# Fitting a helical minibinder to a winged helix-turn-helix regulator

A methionine near the start of the target's chain sat in a nest of mostly greasy binder side chains. It marked one end of a long site on the target, a winged helix-turn-helix transcriptional regulator from Bacillota. An 86-residue minibinder lay along that site, using its second and third helices.

Target sequence: MESMTATAGILKLLANPVRLCLLQKLLGEGELNVSQITSCMDVSQSAISQHLAKLRLNGIVEARKAGNQVFYACRRDDIRDIMAALFKEER

Starting binder: SSSDKQKKPYKWLAKQLFRLLKVAFKLLAKQFRKEMEKIEKKEKKKKKKEKEKEKEEELKLMIKYLTIIIEDYIESMTQYMKEKKG

In silico complex, binder last:
């Protein structure tokens, strides 16, 4: 059972436009490495990496090594549902 | 559309603020209602005055989290807009 504190913690992590863009891309395009996420709000790859690290540290995204590259994915259904609610087109 | 956030970033950012507020309220209110039900079930074991204090504290917590979430987004949005102008 989720608590109010746990729910608020997730929402605080999503309360950033760059992180919203990153999650939208990962959920829409699947697994991506940092070079493939080059157009999220025109921020640097260093900034993208910092945001991905924060999301990974907090269990929002997963990282997988493939050769010399790291691929990120969001596989949490609760995050997918929240993001769908945030970006659902209004009727 | 995907192009809106590139052409009119302030409108896209503001639209996401309202969407975030709506979703945060919906989710936190759901947890609040769950806590209200738990407090009401305690009526056999606790005095009415103590239950009302617990309900007040849960409401304060919900308001605190909504405020923090929105302030965090506004700060992030403001910082992003400053960087895009520079």
């Amino acid at each position: 059972m989720e608590s109010m504190t746990a729910t608020a913690g997730i929402l605080k992590l999503l309360a950033n436009p760059v992180r919203l863009c990153l999650l939208q891309k990962l959920l829409g395009e699947g697994e991506l490495n940092v070079s493939q996420i080059t157009s999220c709000m025109d921020v640097s790859q260093s900034a993208i990496s910092q945001h991905l690290a924060k999301l990974r540290l907090n269990g929002i995204v997963e990282a997988r090594k493939a050769g010399n590259q790291v691929f990120y994915a969001c596989r949490r259904d609760d995050i997918r549902d929240i993001m769908a609610a945030l970006f659902k087109e209004e009727r | 559309s995907s192009s809106d956030k590139q052409k009119k970033p302030y409108k896209w950012l503001a639209k996401q603020l309202f969407r975030l507020l709506k979703v945060a309220f919906k989710l936190l209110a759901k947890q609040f209602r769950k806590e209200m039900e738990k407090i009401e079930k305690k009526e056999k074991k606790k005095k009415k005055k103590e239950k009302e204090k617990e309900k007040e504290e849960e409401l304060k917590l919900m308001i605190k989290y909504l405020t923090i979430i929105i302030e965090d987004y506004i700060e992030s949005m403001t910082q992003y807009m400053k960087e895009k102008k520079g």

All structures and outcomes here are computed predictions, untested by experiment. Each variant was made by mutating the best binder so far, called the template.

1. L13G removed a helix 2 leucine side chain that rested on the target's P17. This variant was predicted to bind far less tightly than the template. The glycine made no lasting contact, and although a few contacts formed elsewhere, the binder's W12 and Y80 both left target M41. Losing a nonpolar partner for the proline ring probably hurt, and glycine may also have loosened the helix.

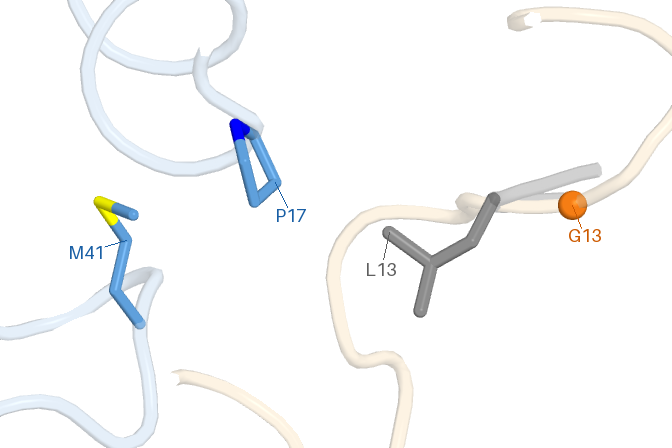
L13G near target P17 and M41, with the old side chain in gray, the new one in orange and target residues in blue. Here and below, any dashes link polar atoms that lie close in one sampled model; the text counts only contacts that most of the models share.

2. Y73R replaced a helix 3 tyrosine that lay across the target's A15, N16 and P17. Taken alone, it was expected to weaken binding greatly. The binder could no longer be placed with confidence, perhaps because a flexible, charged arginine was a poor cover for alanine and proline.

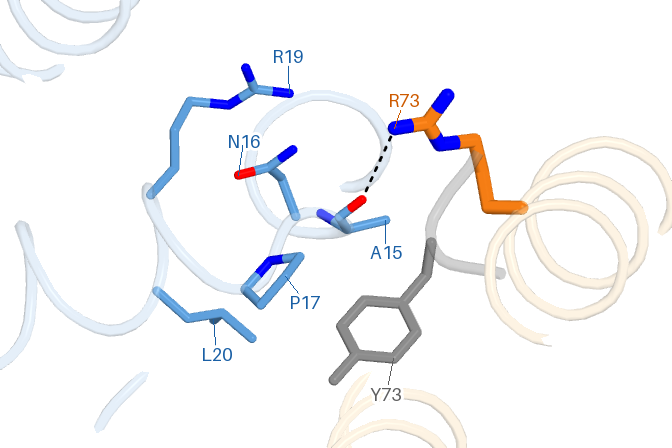
Y73R beside target A15, N16, P17, R19 and L20.

3. L61V/Y73I/Y80S shrank side chains along helix 3, where L61 touched target M4, Y73 covered target A15 to P17, and Y80 met target M41 and V43. Applied to the template, the set strongly disfavored predicted binding. No reliable arrangement emerged. The smaller residues may have left gaps, but their separate effects were unknown.

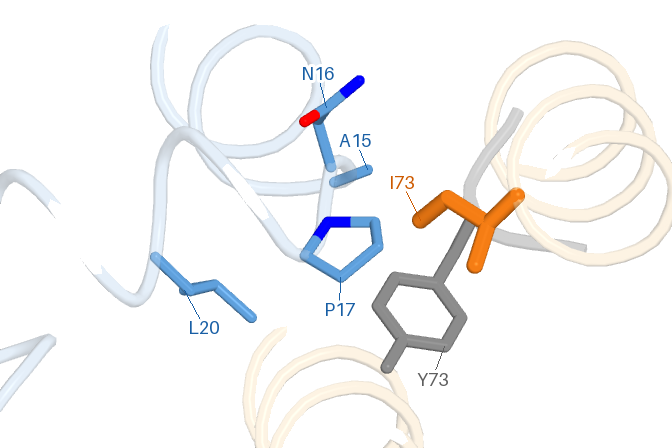
Y73I near target A15, N16, P17 and L20, with the variant overlaid on the template's pose.

4. Q16E/L28D/Y65W changed a glutamine on target F87, a leucine on target T7, A8 and L11, and a tyrosine that lay against target M4 and A8 and hydrogen-bonded to T5. Against the template, it lost heavily on modelled binding, and its position became uncertain. Burying aspartate in a leucine's place was a plausible cause, though this was not tested alone.

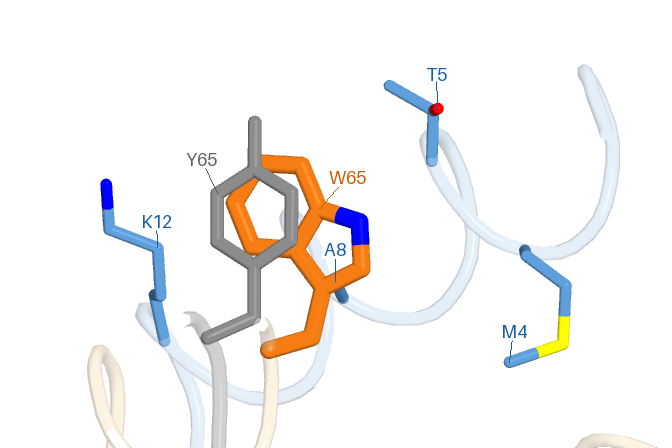
Y65W with target M4, T5, A8 and K12.

5. L61E put an acid in place of a helix 3 leucine touching the target's M4. Benchmarked against the template, it ranked far lower for predicted binding. There was no dependable complex to inspect, but methionine offers a carboxylate little in return for shedding water, so this position probably needed to stay nonpolar.

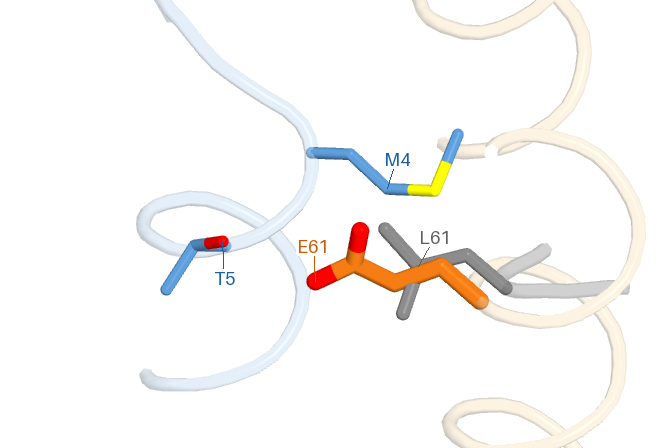
L61E next to target M4 and T5.

6. D72G/S76A/Y80F stripped polar groups from helix 3. D72 had grazed target K12 and A15, while S76 and Y80 had hydrogen-bonded to target N16 and the M41 backbone, respectively. The mutations appeared to impair predicted binding severely, leaving no trustworthy pose. Either the missing hydrogen bonds or a glycine within the helix could have been responsible.

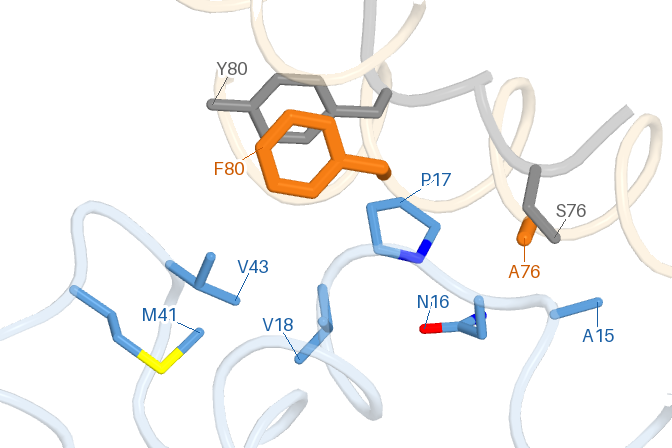
S76A/Y80F among target A15, N16, P17, V18, M41 and V43.

7. D72E lengthened the aspartate that only just reached the target's K12 and A15. This variant was predicted to bind more tightly and became the template. The glutamate settled against both residues, and binder S76 gained a hydrogen bond to the target's A15 backbone. The extra methylene likely supplied reach while keeping a negative charge near the lysine. Glutamate also suits helices better than aspartate does.

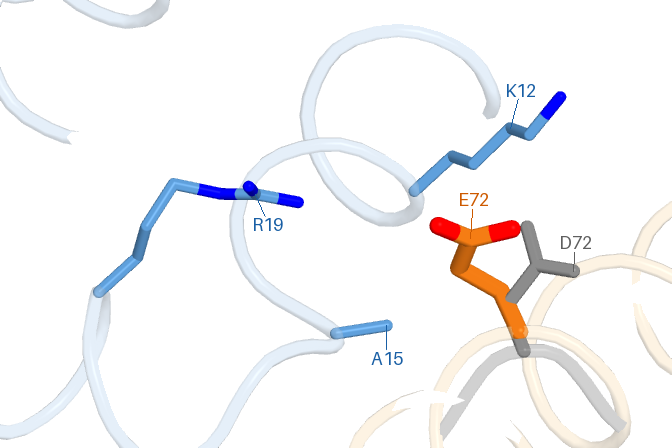
D72E alongside target K12, A15 and R19.

8. S1L/Y65P/E72I altered the free N-terminal serine, the tyrosine on target M4, T5 and A8, and the new glutamate on target K12 and A15. Taken together, these were expected to weaken binding sharply. The binder's placement was unresolved. Proline was the natural suspect because it breaks a helix's backbone hydrogen bonding, but losing the glutamate may also have mattered.

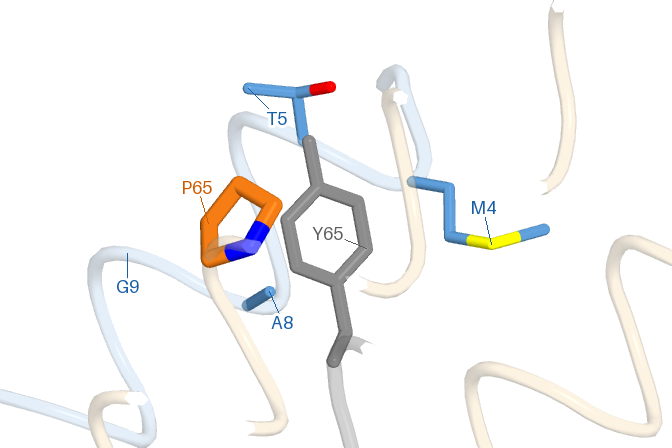
Y65P near target M4, T5, A8 and G9, with the variant overlaid on the template's pose.

9. M62W/Y65L/Y73L enlarged a methionine touching target M4 and replaced the tyrosines on the target's M4, T5 and A8 patch and its A15 to P17 stretch. Applied to the template, they strongly disfavored computed binding. With no credible pose, crowding by tryptophan and the loss of broad aromatic surfaces both remained possible explanations.

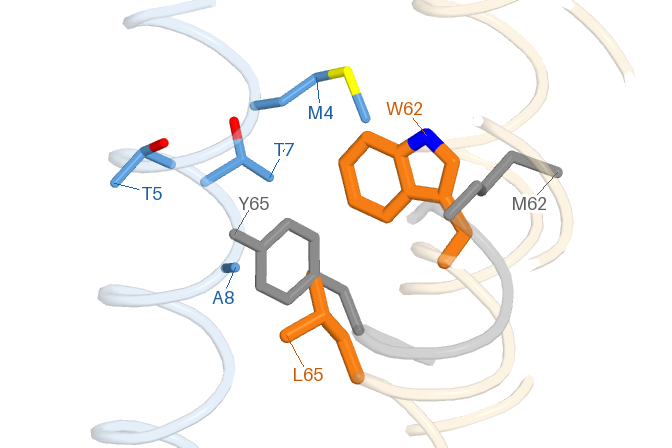
M62W/Y65L facing target M4, T5, T7 and A8.

10. Y73F removed only the hydroxyl from the ring over the target's A15, N16 and P17. Against the template, it won on predicted binding and was carried forward. Phenylalanine kept the same partners. Elsewhere, the binder let go of target M41 and engaged target D42, through a salt bridge from K5 and a hydrogen bond from Y80. Given the results with arginine and, less cleanly, isoleucine and leucine, the flat ring seemed to be the useful part of this side chain.

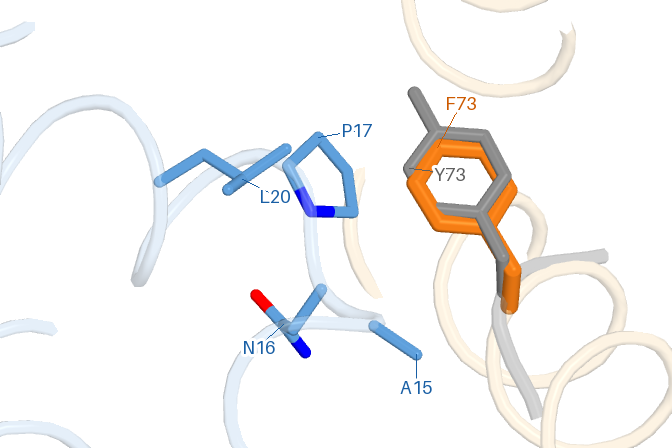
Y73F over target A15, N16, P17 and L20.

11. K5D/L13I/E83D changed the helix 1 lysine paired with target D42, the leucine on target P17, and a helix 3 glutamate that touched target V43 and A47 and hydrogen-bonded to H51. Compared with the template, it ranked far lower for modelled binding. I13 still reached the proline, and D83 traded the histidine bond for a backbone bond to target S44. Both D5 and binder Y80 were parted from target D42. Repulsion between the aspartates plausibly contributed.

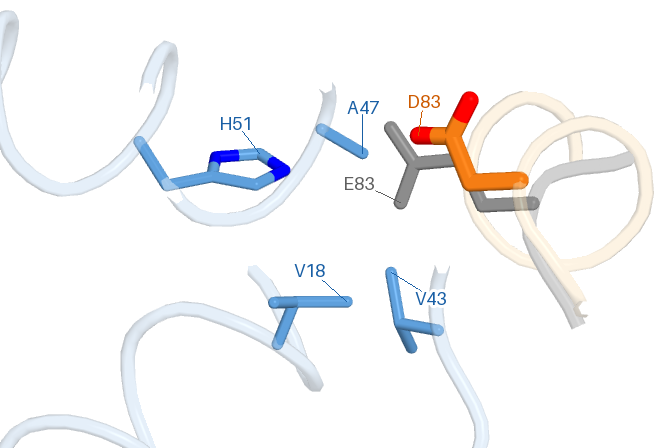
E83D with target V18, V43, A47 and H51.

12. Q31L/S76N/M77S involved both long helices. Q31 had touched target S3 and M4 and bonded to the M1 backbone, S76 had hydrogen-bonded to target A15 and N16, and M77 had no regular partner. The set appeared to improve predicted binding and became the template. L31 leaned on target T7, N76 kept the A15 backbone bond and stayed against N16, and S77 brushed target P17. Leucine may have extended the nonpolar face of helix 2, but no mutation could be credited individually.

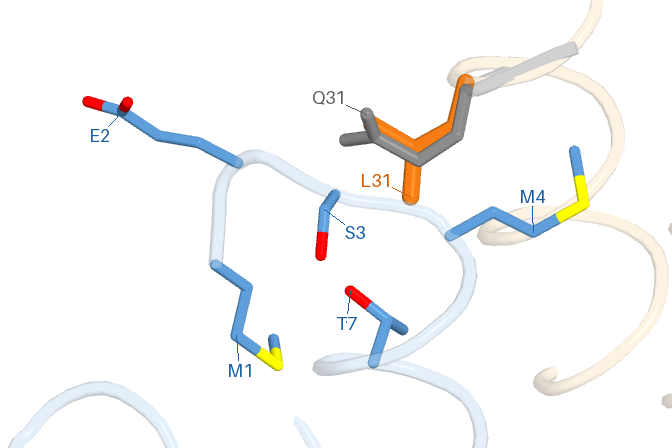
Q31L beside target M1, E2, S3, M4 and T7.

13. E58L replaced a helix 3 glutamate lying against the target's M4. This variant was predicted to bind about as tightly as the template and was not kept. Leucine only skimmed the methionine, suggesting that a greasier side chain added little without a closer fit.

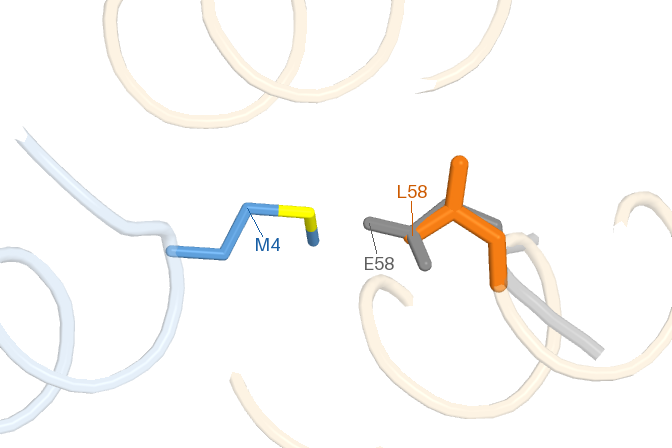
E58L near target M4.

14. L13N swapped the leucine on target P17 for a polar residue of similar size. Taken alone, it was expected to make binding much weaker. Asparagine found no stable partner, and binder F73 slipped off target N16 and P17, although binder Y10 moved onto the proline. As with glycine, the likely problem was the loss of leucine's nonpolar tip.

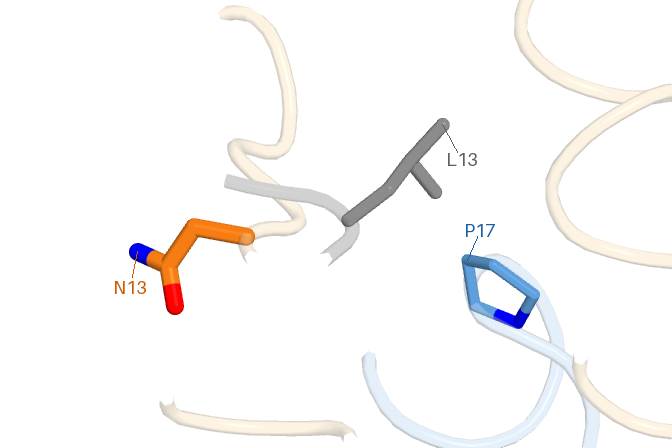
L13N beside target P17.

15. F32I replaced a helix 2 phenylalanine that had only glancing contact with target M4. Applied to the template, it strongly disfavored predicted binding. Isoleucine itself sat against the methionine, but the binder's L61 and M62 lost their hold on it, and binder L28 left target T7. The ring may have organized its neighbors, a role that its own light contact would not reveal.

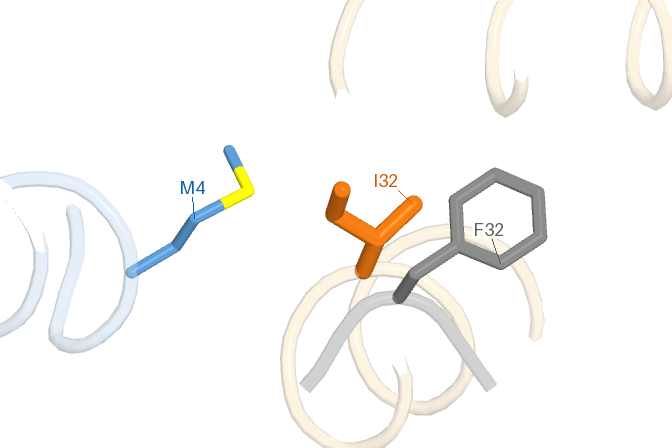
F32I next to target M4.

16. Q6L/M62R/I70A changed the methionine resting on target M4, along with a glutamine and an isoleucine that had no consistent target contact. Against the template, it lost by a wide margin on computed binding, with no well-defined complex. A charge beside the target's methionine could explain this, as could poorer packing within the binder around the new alanine.

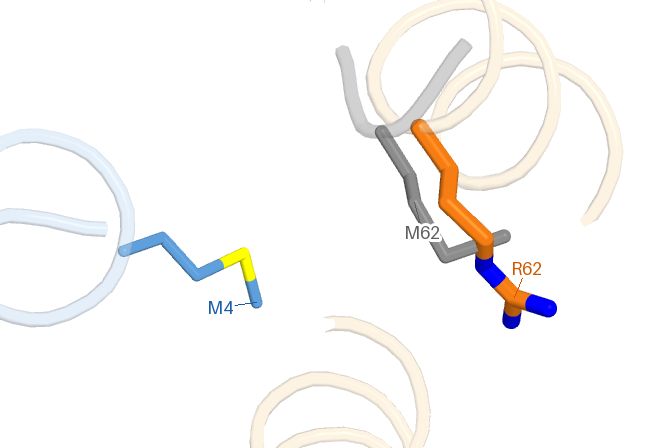
M62R facing target M4.

17. L13I, this time alone, exchanged the leucine on target P17 for its isomer. Benchmarked against the template, it ranked lower for predicted binding, a milder setback than with glycine or asparagine. Isoleucine did not hold the proline here, although it had in variant 11. Its branch lies closer to the backbone, so shape probably mattered as well as greasiness.

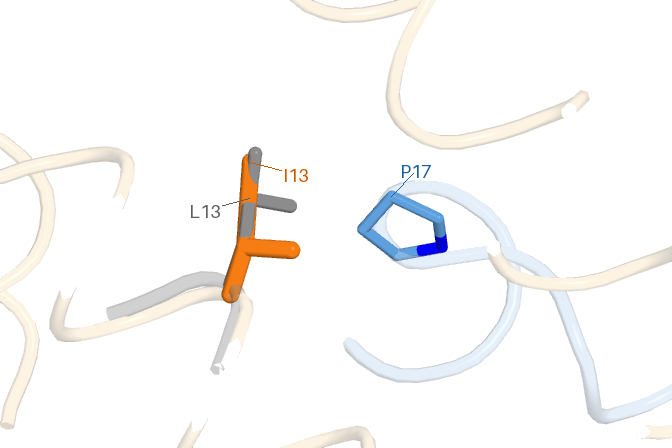
L13I with target P17.

The best design was variant 12, which carried Q31L/D72E/Y73F/S76N/M77S. It ranked far above the starting binder for predicted binding, and its interface was modelled with confidence.

Final binder: SSSDKQKKPYKWLAKQLFRLLKVAFKLLAKLFRKEMEKIEKKEKKKKKKEKEKEKEEELKLMIKYLTIIIEEFIENSTQYMKEKKG

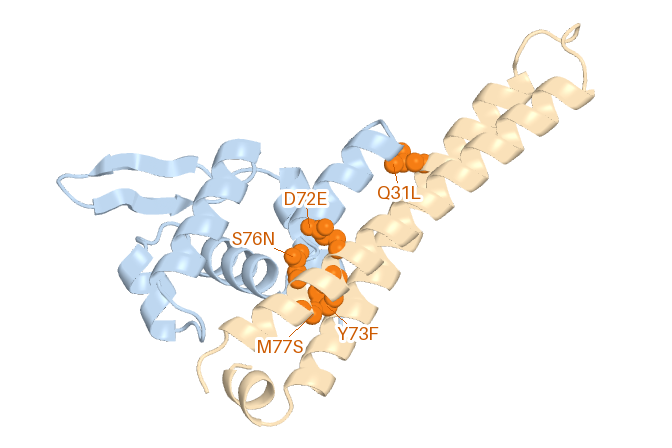
The final complex, with the target in pale blue, the binder in pale orange and side chains that differ from the start as orange spheres.

For this target, the predictions favored closely fitted nonpolar side chains around M4 and P17. Near the methionine, that meant keeping binder L61 and the supporting ring of F32, and probably M62 and Y65, which were changed only in combinations. At the proline, it meant leucine at binder position 13 and an aromatic ring at 73, preferably phenylalanine. The binder's L20, V23, L27, L28 and L31 completed the greasy face, though none was tested alone.

The favored polar residues had the reach and charge to suit their partners: glutamate at binder position 72 for target K12 and, on less direct evidence, a hydrogen-bond donor at 76 for the target's A15 backbone, with binder K5 and Y80 for target D42. The predictions argued against charges in the nonpolar patches, against treating hydrophobic residues as interchangeable and, more tentatively, against glycine or proline within the binding helices.